# Building on a Patchwork of Charge: An Antibody Fv Against a Cupin Domain

How does an antibody hold a surface where opposite charges sit side by side? The target here is a cupin type-2 domain-containing protein from Rhodospirillales. Its site mixes the acids E7, E36 and E57 with the arginines R91 and R93, so a charge that suits one target residue may repel its neighbor. Between them lie uncharged patches: F12 and A14 on one side, P37 and G38 on another. A binder needs the right charge in the right place, and enough flat or greasy surface to cover the rest.

Target sequence: MHVFDLEKEQEFNAEKHVEKILKTVGGGDVTVACWEPGQKSPNHCHPDATEIYFCFEGGGIMKTNDSQVDIIPGSFVVHPPGEVHEYTNGRERTMLFRVRYGKDMASQHV

The starting binder is an antibody Fv, numbered sequentially along each chain. Its heavy chain faces the acids with R31, K54 and K102, and R93 with D52. Its light chain offers D31 and E50 to R91.

Starting design: VH: EVQLQQSGAELARPGASVKLSCKASGYTFTRHYMQWVKQRPGQGLEWIGAIDPKFGNTRYIQNFKGKATLTADKSSSTAYMQLSSLASEDSAVYYCARSLGKNSWHDLAYWGQGTSVTVSS VL: DIVMTQSPASLSMAIGEKVTIRCITSTDVEDWFNWYQQKPGEPPKLLISEASKLVPGVPSRFSSSGYGTDFVFTIENMLSEDVADYYCLQTHGGLFTFGGGTKLEIK

The two are predicted to dock like this:
């Protein structure tokens, strides 16, 4: 059994968001992504991996080629393999919990 | 009720250092950046920098790198700014301030009363 | 550092007139932009955040518009209590810069 406290695991950088892998599990990972206000991820996808995001605190805008959704605490987002997505953080610090699993764990920037 | 109580006026000689304090109450100190602003007499506002009280990370605008040092004491909910190598242009009122939302830096909604620093030879 | 050009530096207006203050930024700050009022002997007061959002309790005669690099602050129907210094602030990227300020006086 592995137990994590997200409050203790958070980590921030003024220049870019921080992705902190908490554990590799079954060929995938569980990660906390920590965002200062206004930080953006690059537009990217995972060709053979599913990503699940859960917003623990804060929020922002999650965007795909076809849609855009406001992320708020309690939001739960599933990106199937190959879906290009981009996150732009809002006005507060944000913690997104992420699960990634599948064959290809490497991100592909587009 | 959010309150930021700043330390009293400082009189110093050129080349000295002073350490200003800003005691926070009415909120969770570690969930908000503390920011600092300078205003010389009859002049405009200058943003100095900010500190994350939880992790101790700091940001400074270029003009204040090496001049100002920001620290925080979580146990007393107090932020500090040390000004070093004081010169006449450092004579000013110094404010601490906090954004409206938690864990935010998009505004300066809550302000301390200001601390006057006077540098005289 | 993002350079802020605030104009005019001073302005004399009669009661009931419209006040207009402009800020131009050297780079795109989106809507990460604030307006402040400061009266003598007091700390600044936040009036408007996110370029156009009026802070609760601020009178509706205050407004602002803009996005990116060009921002305009307006007081409809100036009152004597509006005599103060006004400052714009950009907050894009976490390194803040104030405009040079505008002294507003009664004509």
């Amino acid at each position: 059994m592995h137990v994590f406290d997200l409050e203790k695991e958070q980590e921030f950088n003024a220049e870019k968001h921080v992705e902190k892998i908490l554990k590799t599990v079954g060929g995938g990972d569980v990660t906390v992504a920590c965002w200062e206000p206004g930080q953006k991820s690059p537009n990217h996808c995972h060709p053979d991996a599913t990503e699940i995001y859960f917003c623990f605190e804060g929020g922002g805008i999650m965007k795909t080629n076809d849609s855009q959704v406001d992320i708020i605490p309690g939001s739960f987002v599933v990106h199937p393999p190959g879906e290009v997505h981009e996150y732009t953080n809002g006005r507060e610090r944000t913690m997104l919990f992420r699960v990634r699993y599948g064959k290809d764990m490497a991100s592909q920037h587009v | 009720e959010v309150q930021l109580q700043q330390s009293g006026a400082e009189l110093a000689r050129p080349g000295a250092s002073v350490k200003l304090s800003c005691k926070a109450s009415g909120y969770t100190f570690t969930r908000h950046y503390m920011q600092w602003v300078k205003q010389r007499p009859g002049q405009g506002l200058e943003w100095i920098g900010a500190i994350d009280p939880k992790f101790g990370n700091t940001r400074y605008i270029q003009n204040f790198k090496g001049k100002a040092t920001l620290t925080a004491d979580k146990s007393s909910s107090t932020a500090y700014m040390q000004l070093s190598s004081l010169a006449s242009e450092d004579s000013a009122v110094y404010y601490c301030a906090r954004s409206l939302g938690k864990n935010s830096w998009h505004d300066l909604a809550y302000w301390g009363q200001g601390t006057s620093v006077t540098v005289s030879s | 550092d993002i350079v802020m050009t605030q104009s005019p530096a001073s302005l004399s207006m009669a009661i009931g007139e419209k006040v207009t203050i402009r800020c131009i930024t050297s780079t795109d700050v989106e809507d990460w932009f604030n307006w402040y009022q400061q009266k003598p002997g007091e700390p600044p007061k936040l009036l408007i955040s996110e370029a156009s959002k009026l802070v609760p309790g601020v009178p509706s005669r205050f407004s602002s518009s803009g996005y990116g690099t060009d921002f305009v602050f307006t007081i409809e129907n100036m009152l004597s209590e509006d005599v103060a210094d006004y400052y714009c602030l950009q907050t894009h990227g976490g390194l803040f810069t104030f405009g040079g300020g505008t002294k507003l006086e009664i004509k």

The structures are computed models, and whether a mutation helps, harms or does nothing to binding is likewise a computed judgment, not a measurement. In each trial, "the parent" is the best design so far.

## 1. Heavy K102E + heavy W105P

Does heavy K102E + heavy W105P leave the predicted affinity intact? Both positions are in CDR-H3. In the parent, K102 forms a salt bridge with target E57, and W105 lies against target E36 and P37.

Result: No, predicted affinity drops, and by a large margin. The parent stays unchanged. The model gives no trustworthy placement for either new side chain. A likely factor is charge: E102 would face E57 with like charge where K102 had the opposite one.

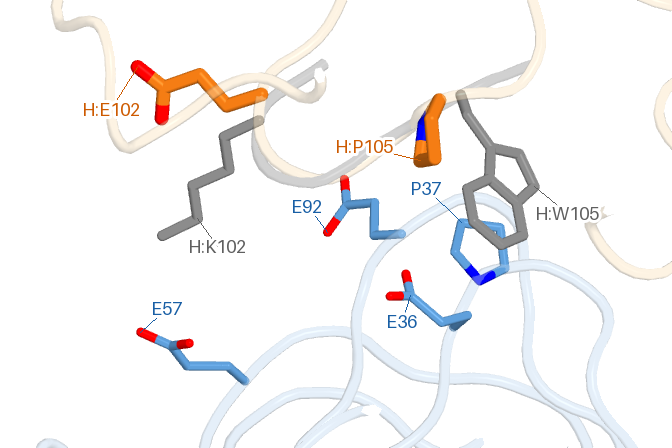
Close-up of heavy W105P and K102E with target E36, P37, E57 and E92; old side chains are gray, new ones orange and target residues blue. The close-ups each come from a single predicted structure, whose polar contacts are dashed; the text follows the consensus of the predictions, so the two can differ.

## 2. Light D31Y + light W32F

How does light D31Y + light W32F change predicted affinity for the target? These neighbors sit in CDR-L1. D31 forms a salt bridge with target R91, while W32 covers P37, G38 and R91.

Result: It probably lowers it, with a large predicted loss, so neither mutation is kept. No reliable new contacts can be read. Tyrosine lacks the negative charge that D31 offers R91, which probably contributes; the share due to W32F is unknown.

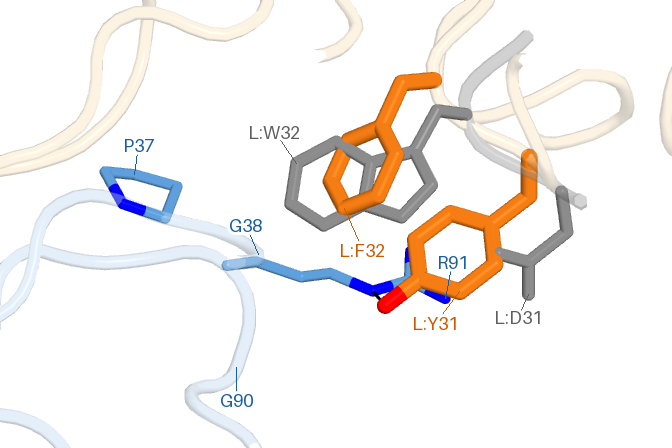
Close-up of light W32F and D31Y with target P37, G38, G90 and R91.

## 3. Heavy D52S + light D31Y

If the parent acquires heavy D52S + light D31Y, which way would predicted binding move? Heavy D52, in CDR-H2, pairs with target R93 but also sits near E36, a like charge. Light D31 pairs with R91.

Result: Downward, most likely, and far. The parent stands. The variant's interface is too uncertain to describe. Both mutations remove a negative charge that faces a target arginine, and that shared loss is the probable reason.

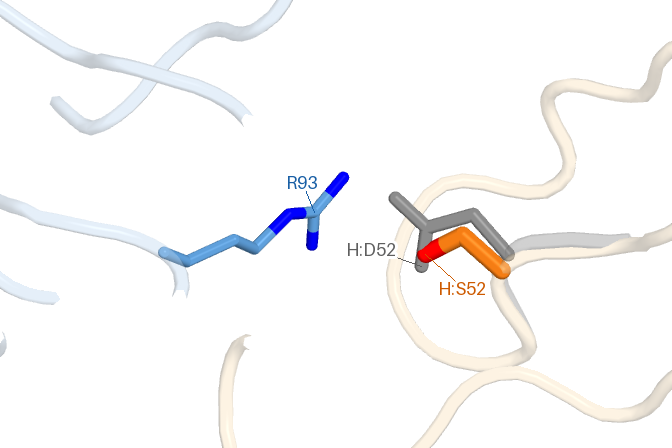
Close-up of heavy D52S, laid onto the earlier design's pose, with target R93.

## 4. Heavy R59S + light D31E

If heavy R59S + light D31E went into the binder, would the modelled complex be more or less stable? R59, in CDR-H2, rests against target A14. Light D31 again holds R91 by a salt bridge.

Result: Less stable, by a wide predicted margin, and both mutations are dropped. The model settles on no clear position for S59 or E31. Glutamate keeps the negative charge, so charge loss at D31 cannot be the explanation here. The contacts do not show which mutation does the damage.

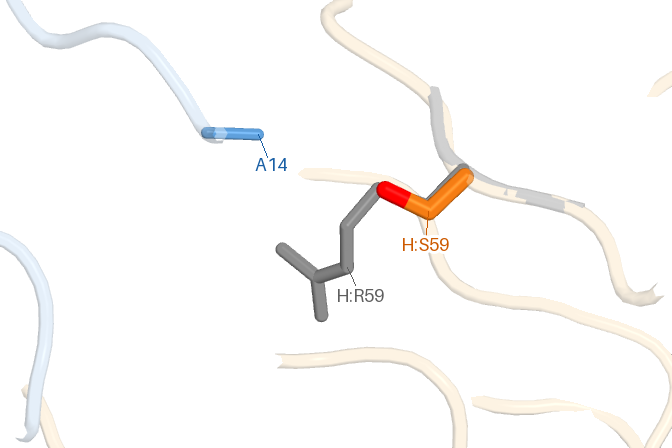
Close-up of heavy R59S, laid onto the earlier design's pose, with target A14.

## 5. Heavy N103E + light E50W

Is it correct to say that the heavy N103E + light E50W variant outperforms the parent in predicted binding? N103, in CDR-H3, makes a backbone-to-backbone hydrogen bond with target R93 and lies against it. Light E50, in CDR-L2, touches R91 and forms a salt bridge with it.

Result: Incorrect; it is predicted to underperform badly. The parent carries on as before. New contacts cannot be assigned with confidence. Tryptophan brings size but no charge, so losing E50's attraction to R91 may be part of the cost.

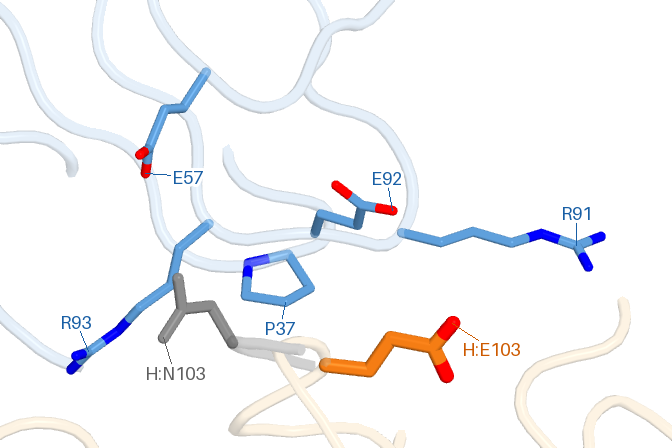
Close-up of heavy N103E with target P37, E57, R91, E92 and R93.

## 6. Heavy R31N + light W32F

Does the heavy R31N + light W32F variant enhance predicted binding? R31, in CDR-H1, forms salt bridges with two target acids, E7 and E57. Light W32 covers P37, G38 and R91.

Result: No, it reduces predicted binding, and the reduction is large. The parent is retained. Neither replacement has a dependable modelled pose. Asparagine is polar but uncharged, so it cannot replace R31's salt bridges; that loss probably matters, though W32F changes at the same time.

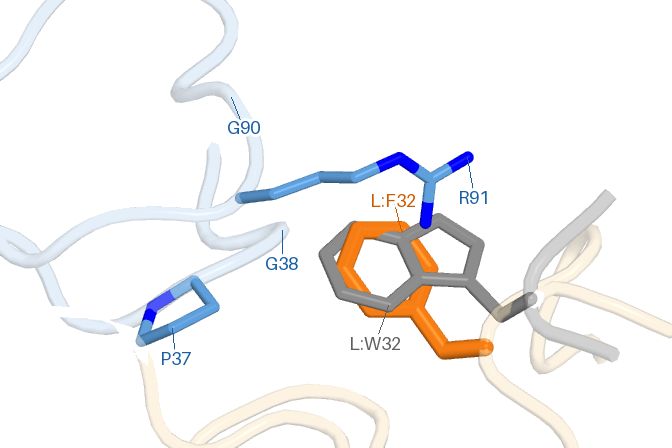
Close-up of light W32F with target P37, G38, G90 and R91.

## 7. Heavy R59I + light W32N

Does heavy R59I + light W32N leave predicted affinity intact? Heavy R59 rests on target A14, and light W32 spreads over P37, G38 and R91.

Result: No, predicted affinity drops steeply, and the parent does not change. The new contacts remain unresolved. Asparagine is much smaller than tryptophan and not aromatic, so poorer cover over the P37 region is a reasonable suspicion. R59I could also contribute.

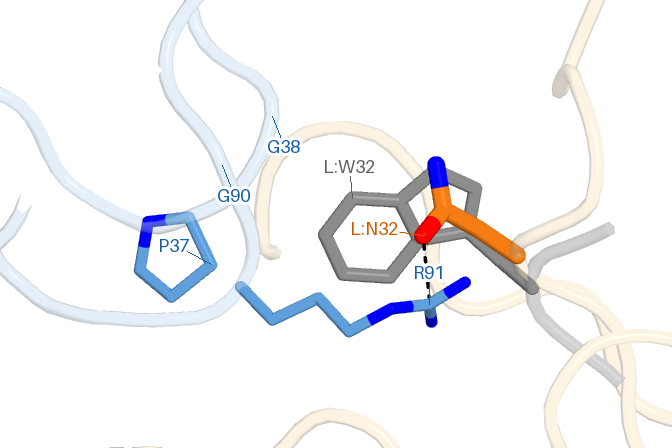
Close-up of light W32N with target P37, G38, G90 and R91.

## 8. Heavy Y33H + light E50I

How does heavy Y33H + light E50I change predicted affinity? Y33, in CDR-H1, hydrogen-bonds to target E36 and R93 and lies against both. Light E50 touches R91 and pairs with its charge.

Result: It probably lowers it, a plain predicted loss, so the parent remains. Here the contacts can be read. H33 has only fleeting contact with E36 and R93, and I50 still rests on R91 but has no charge to offer. Elsewhere, heavy N103 gains a hydrogen bond to E57, while heavy S104 loses its side-chain hydrogen bond to the backbone of R91. The weaker hold on the two arginines probably outweighs the gain.

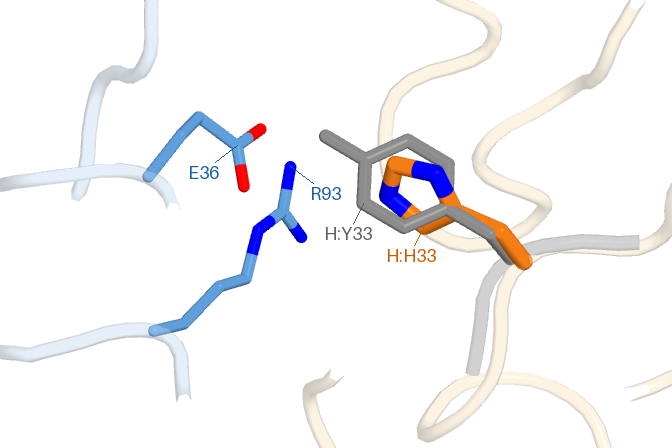
Close-up of heavy Y33H with target E36 and R93.

## 9. Heavy F55L + light W32V

Suppose the parent acquires heavy F55L + light W32V: which direction would predicted binding move? F55, in CDR-H2, lies against target Q10 and F12. Light W32 covers P37, G38 and R91.

Result: Downward, most likely, by a large amount. Neither mutation is carried forward. No firm new contacts emerge. Valine is far smaller than tryptophan and has no ring, so lost cover at W32 may contribute, but this trial cannot separate it from F55L.

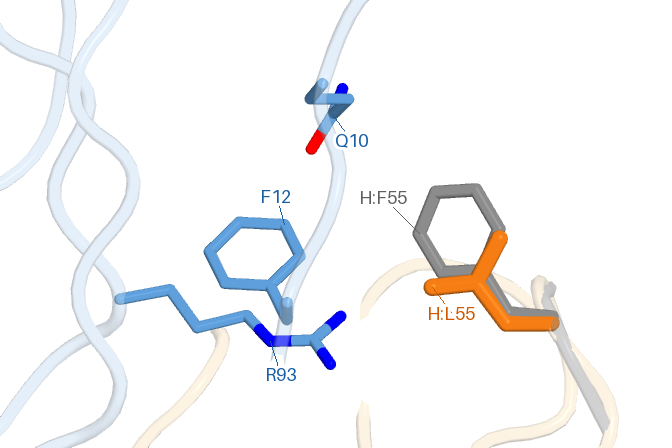
Close-up of heavy F55L, laid onto the earlier design's pose, with target Q10, F12 and R93.

## 10. Heavy S104R + light D31P

With heavy S104R + light D31P in the binder, would the modelled complex be more or less stable? The side chain of heavy S104, in CDR-H3, hydrogen-bonds to the backbone of target R91. Light D31 forms a salt bridge with the same arginine.

Result: Less stable, with a large predicted penalty, and the parent is kept. The model is unsure where the new residues lie. One mutation adds a positive charge near R91 and the other removes a negative one, so repulsion is a plausible cause.

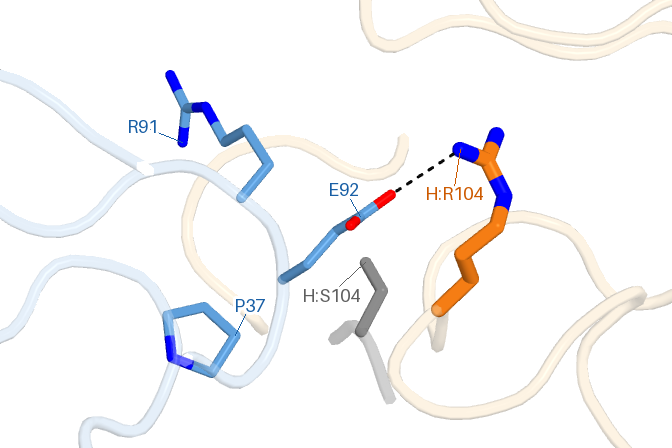
Close-up of heavy S104R with target P37, R91 and E92.

## 11. Heavy F55T + light E50N

Is it correct to say that the heavy F55T + light E50N variant outperforms the parent in predicted binding? Heavy F55 lies against Q10 and F12 of the target. Light E50 contacts R91 and forms a salt bridge with it.

Result: Incorrect; it is predicted to fall far short. The parent holds its place. The replacement contacts are not reliably modelled. Both new residues are smaller, and asparagine has no charge for R91, so each may cost something.

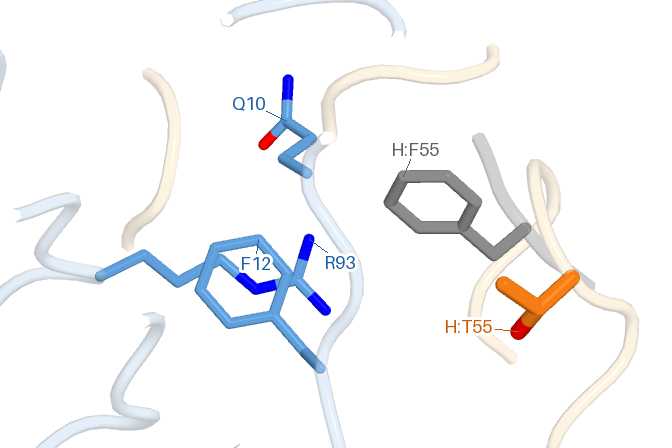
Close-up of heavy F55T with target Q10, F12 and R93.

## 12. Heavy Y33K + light D31N

Does the heavy Y33K + light D31N variant enhance predicted binding? Heavy Y33 touches and hydrogen-bonds to target E36 and R93. Light D31 pairs with R91.

Result: No, it reduces predicted binding sharply, and the parent goes forward unaltered. The new arrangement is not confidently resolved. K33 could attract E36 but would repel R93, while N31 loses the charge that attracts R91. On balance, the arginines are probably served worse.

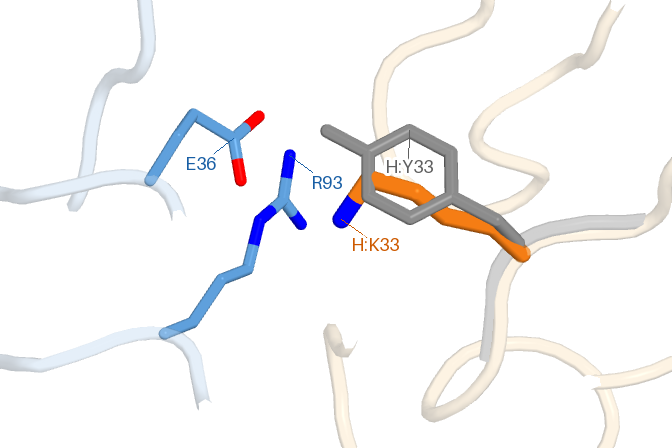
Close-up of heavy Y33K, laid onto the earlier design's pose, with target E36 and R93.

## 13. Heavy F55Y + light D31T

Does heavy F55Y + light D31T leave predicted affinity intact? Heavy F55 rests on target Q10 and F12, and light D31 forms its salt bridge with R91.

Result: No, predicted affinity drops by a large margin, leaving the parent as it is. Neither new side chain can be placed with confidence. Y55 stays aromatic, whereas T31 has no charge, so the lost attraction to R91 is one likely contributor. The effect of F55Y alone is unknown.

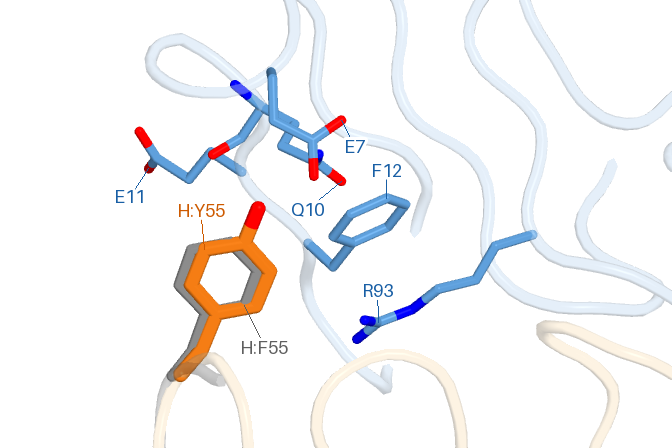
Close-up of heavy F55Y, laid onto the earlier design's pose, with target E7, Q10, E11, F12 and R93.

## 14. Heavy R31N + light W32Y

How does heavy R31N + light W32Y change predicted affinity? Heavy R31 pairs with target E7 and E57. Light W32 covers P37, G38 and R91.

Result: It probably lowers it, again with a large predicted loss, and both mutations are set aside. The modelled contacts are too uncertain to interpret. Tyrosine keeps an aromatic ring but is smaller than tryptophan, and N31 has no charge for the acids. Either change could contribute.

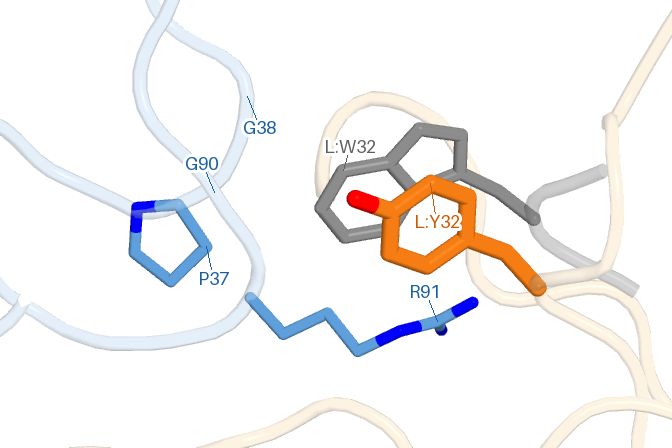
Close-up of light W32Y with target P37, G38, G90 and R91.

## 15. Heavy N103G + heavy S104G

If the parent takes on heavy N103G + heavy S104G, where would predicted binding go? N103 lies against target R93 and shares a backbone-to-backbone hydrogen bond with it. The S104 side chain hydrogen-bonds to the backbone of R91.

Result: Downward, most likely, a plain predicted loss. The parent is not replaced. No confident picture of the new loop is available. Glycine has no side chain with which to replace S104's hydrogen bond, and two in a row may also loosen the loop.

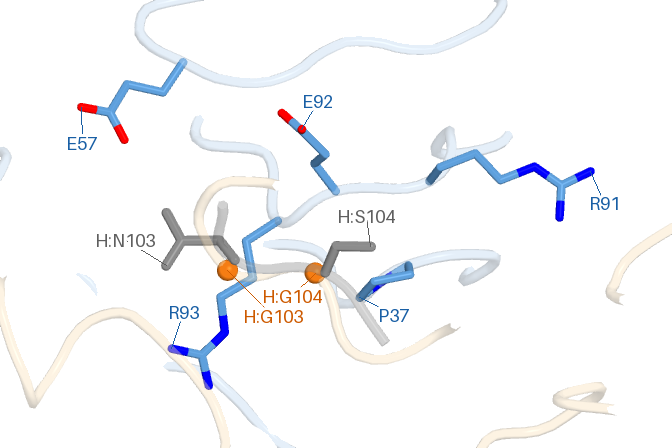
Close-up of heavy N103G and S104G with target P37, E57, R91, E92 and R93.

## 16. Heavy W105Y + light D31A

If heavy W105Y + light D31A went into the binder, would the modelled complex be more or less stable? Heavy W105 lies against target E36 and P37. Light D31 pairs with R91.

Result: Less stable, by a large predicted margin, so the parent persists. The new contacts cannot be trusted. Alanine removes the charge facing R91, a probable cost; the smaller ring of Y105 may add to it.

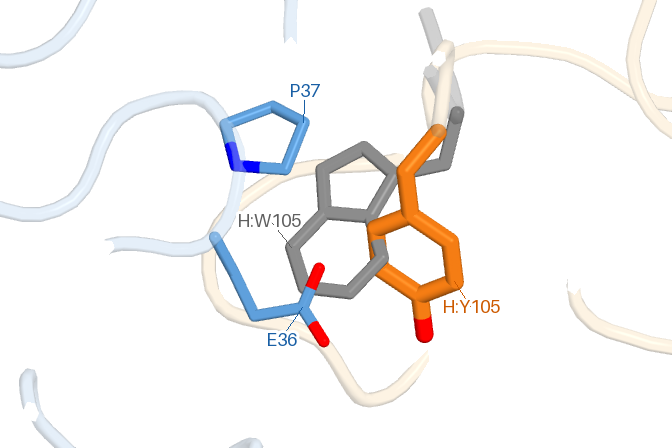
Close-up of heavy W105Y with target E36 and P37.

## 17. Heavy F55L + heavy H106K

Is it correct to say that the heavy F55L + heavy H106K variant outperforms the parent in predicted binding? Heavy F55 lies against target Q10 and F12. H106, in CDR-H3, rests on R91, and its side chain hydrogen-bonds to that residue's backbone.

Result: Correct; it is predicted to outperform the parent, by a plain margin. Both mutations carry forward into a new parent. L55 keeps its contact with F12, and K106 still rests on R91 without the hydrogen bond. Heavy K54 now touches Q10, and W105 gains a backbone-to-backbone hydrogen bond with R91. Against that, heavy R59 leaves A14 and light E30 loses a salt bridge with K40. This mixed balance does not explain the gain, nor does it divide the credit.

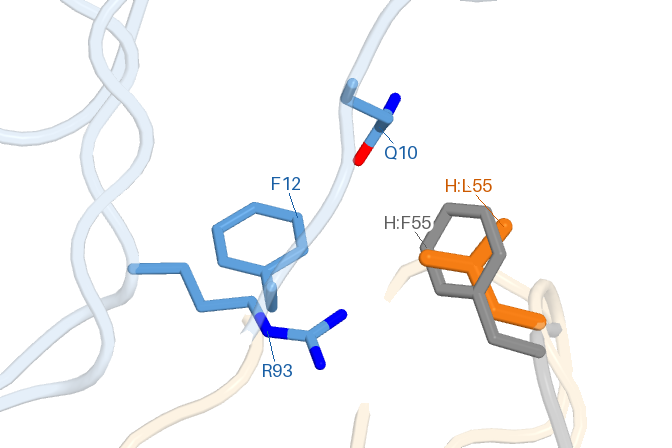
Close-up of heavy F55L with target Q10, F12 and R93.

## 18. Light G94F + light F96M

Does the light G94F + light F96M variant enhance predicted binding? Both positions are in CDR-L3, and neither G94 nor F96 has a lasting contact with the target in the parent.

Result: Yes, it enhances predicted binding, and by a large margin. Both mutations join heavy F55L + H106K. F94 now lies against target A14, E36 and P37, while M96 still has no lasting contact. Heavy R59 returns to A14 and forms a salt bridge with E15. Heavy S104 loses its hydrogen bond to R91's backbone and its contact with E92. The new aromatic surface at F94 probably helps, but the two mutations are not tested apart.

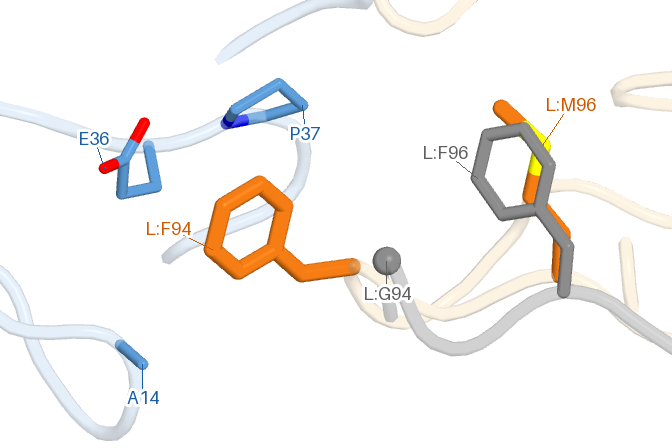
Close-up of light G94F and F96M with target A14, E36 and P37.

## The design that results

The overall best design carries four mutations relative to the start: heavy F55L + heavy H106K + light G94F + light F96M. It is predicted to bind far better than the starting design, and its modelled interface is confident.

Final design: VH: EVQLQQSGAELARPGASVKLSCKASGYTFTRHYMQWVKQRPGQGLEWIGAIDPKLGNTRYIQNFKGKATLTADKSSSTAYMQLSSLASEDSAVYYCARSLGKNSWKDLAYWGQGTSVTVSS VL: DIVMTQSPASLSMAIGEKVTIRCITSTDVEDWFNWYQQKPGEPPKLLISEASKLVPGVPSRFSSSGYGTDFVFTIENMLSEDVADYYCLQTHGFLMTFGGGTKLEIK

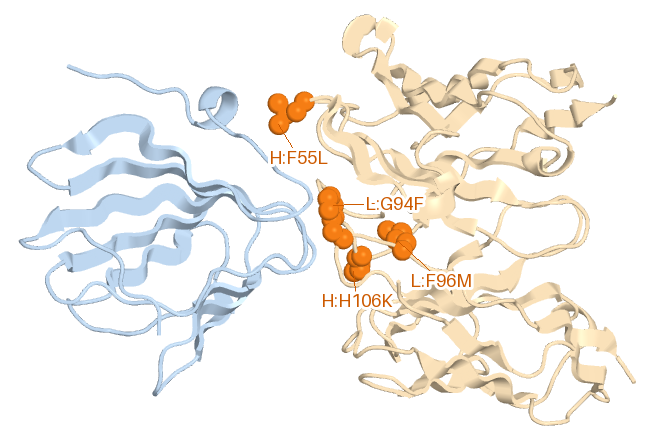
The whole final complex, with the target pale blue, the binder pale orange and the side chains that differ from the start shown as orange spheres.

## What this target wants from a binder

The predictions favor negative charge opposite the target's arginines. In the final model, light D31 and E50 pair with R91, and heavy D52 pairs with R93. Every trial that replaces one of them is predicted to lose, though always alongside another mutation. Even D31E, which keeps the charge, appears in a losing pair, so charge alone may not be enough at that position.

Positive charge belongs opposite the acids: heavy R31 meets E57, K54 meets E7 and R59 meets E15. R31N and both R59 replacements occur only in losing pairs; K54 is never changed, so its value is inferred from contacts alone.

Large aromatic residues suit the ground around P37. Light W32 gives way to phenylalanine, tyrosine, asparagine and valine, always in variants predicted to be far worse, which favors keeping tryptophan. Heavy W105 also looks worth keeping, and light F94 adds cover where glycine offers none. Heavy Y33, which hydrogen-bonds to E36 and R93, is best left as tyrosine on this evidence.

Near Q10 and F12, heavy position 55 accepts leucine in a winning pair, although leucine also appears in a losing one with W32V. Threonine and tyrosine appear only in losing pairs. At heavy 106, lysine is acceptable beside R91, for reasons the contacts leave open.

What to avoid, then, is removing acids that face R91 or R93, shrinking W32, or replacing N103 and S104 with glycine together. S104's hydrogen bond is not indispensable, however: the final model lacks it. Because nearly every lesson comes from paired mutations, each is a computed preference to test one change at a time.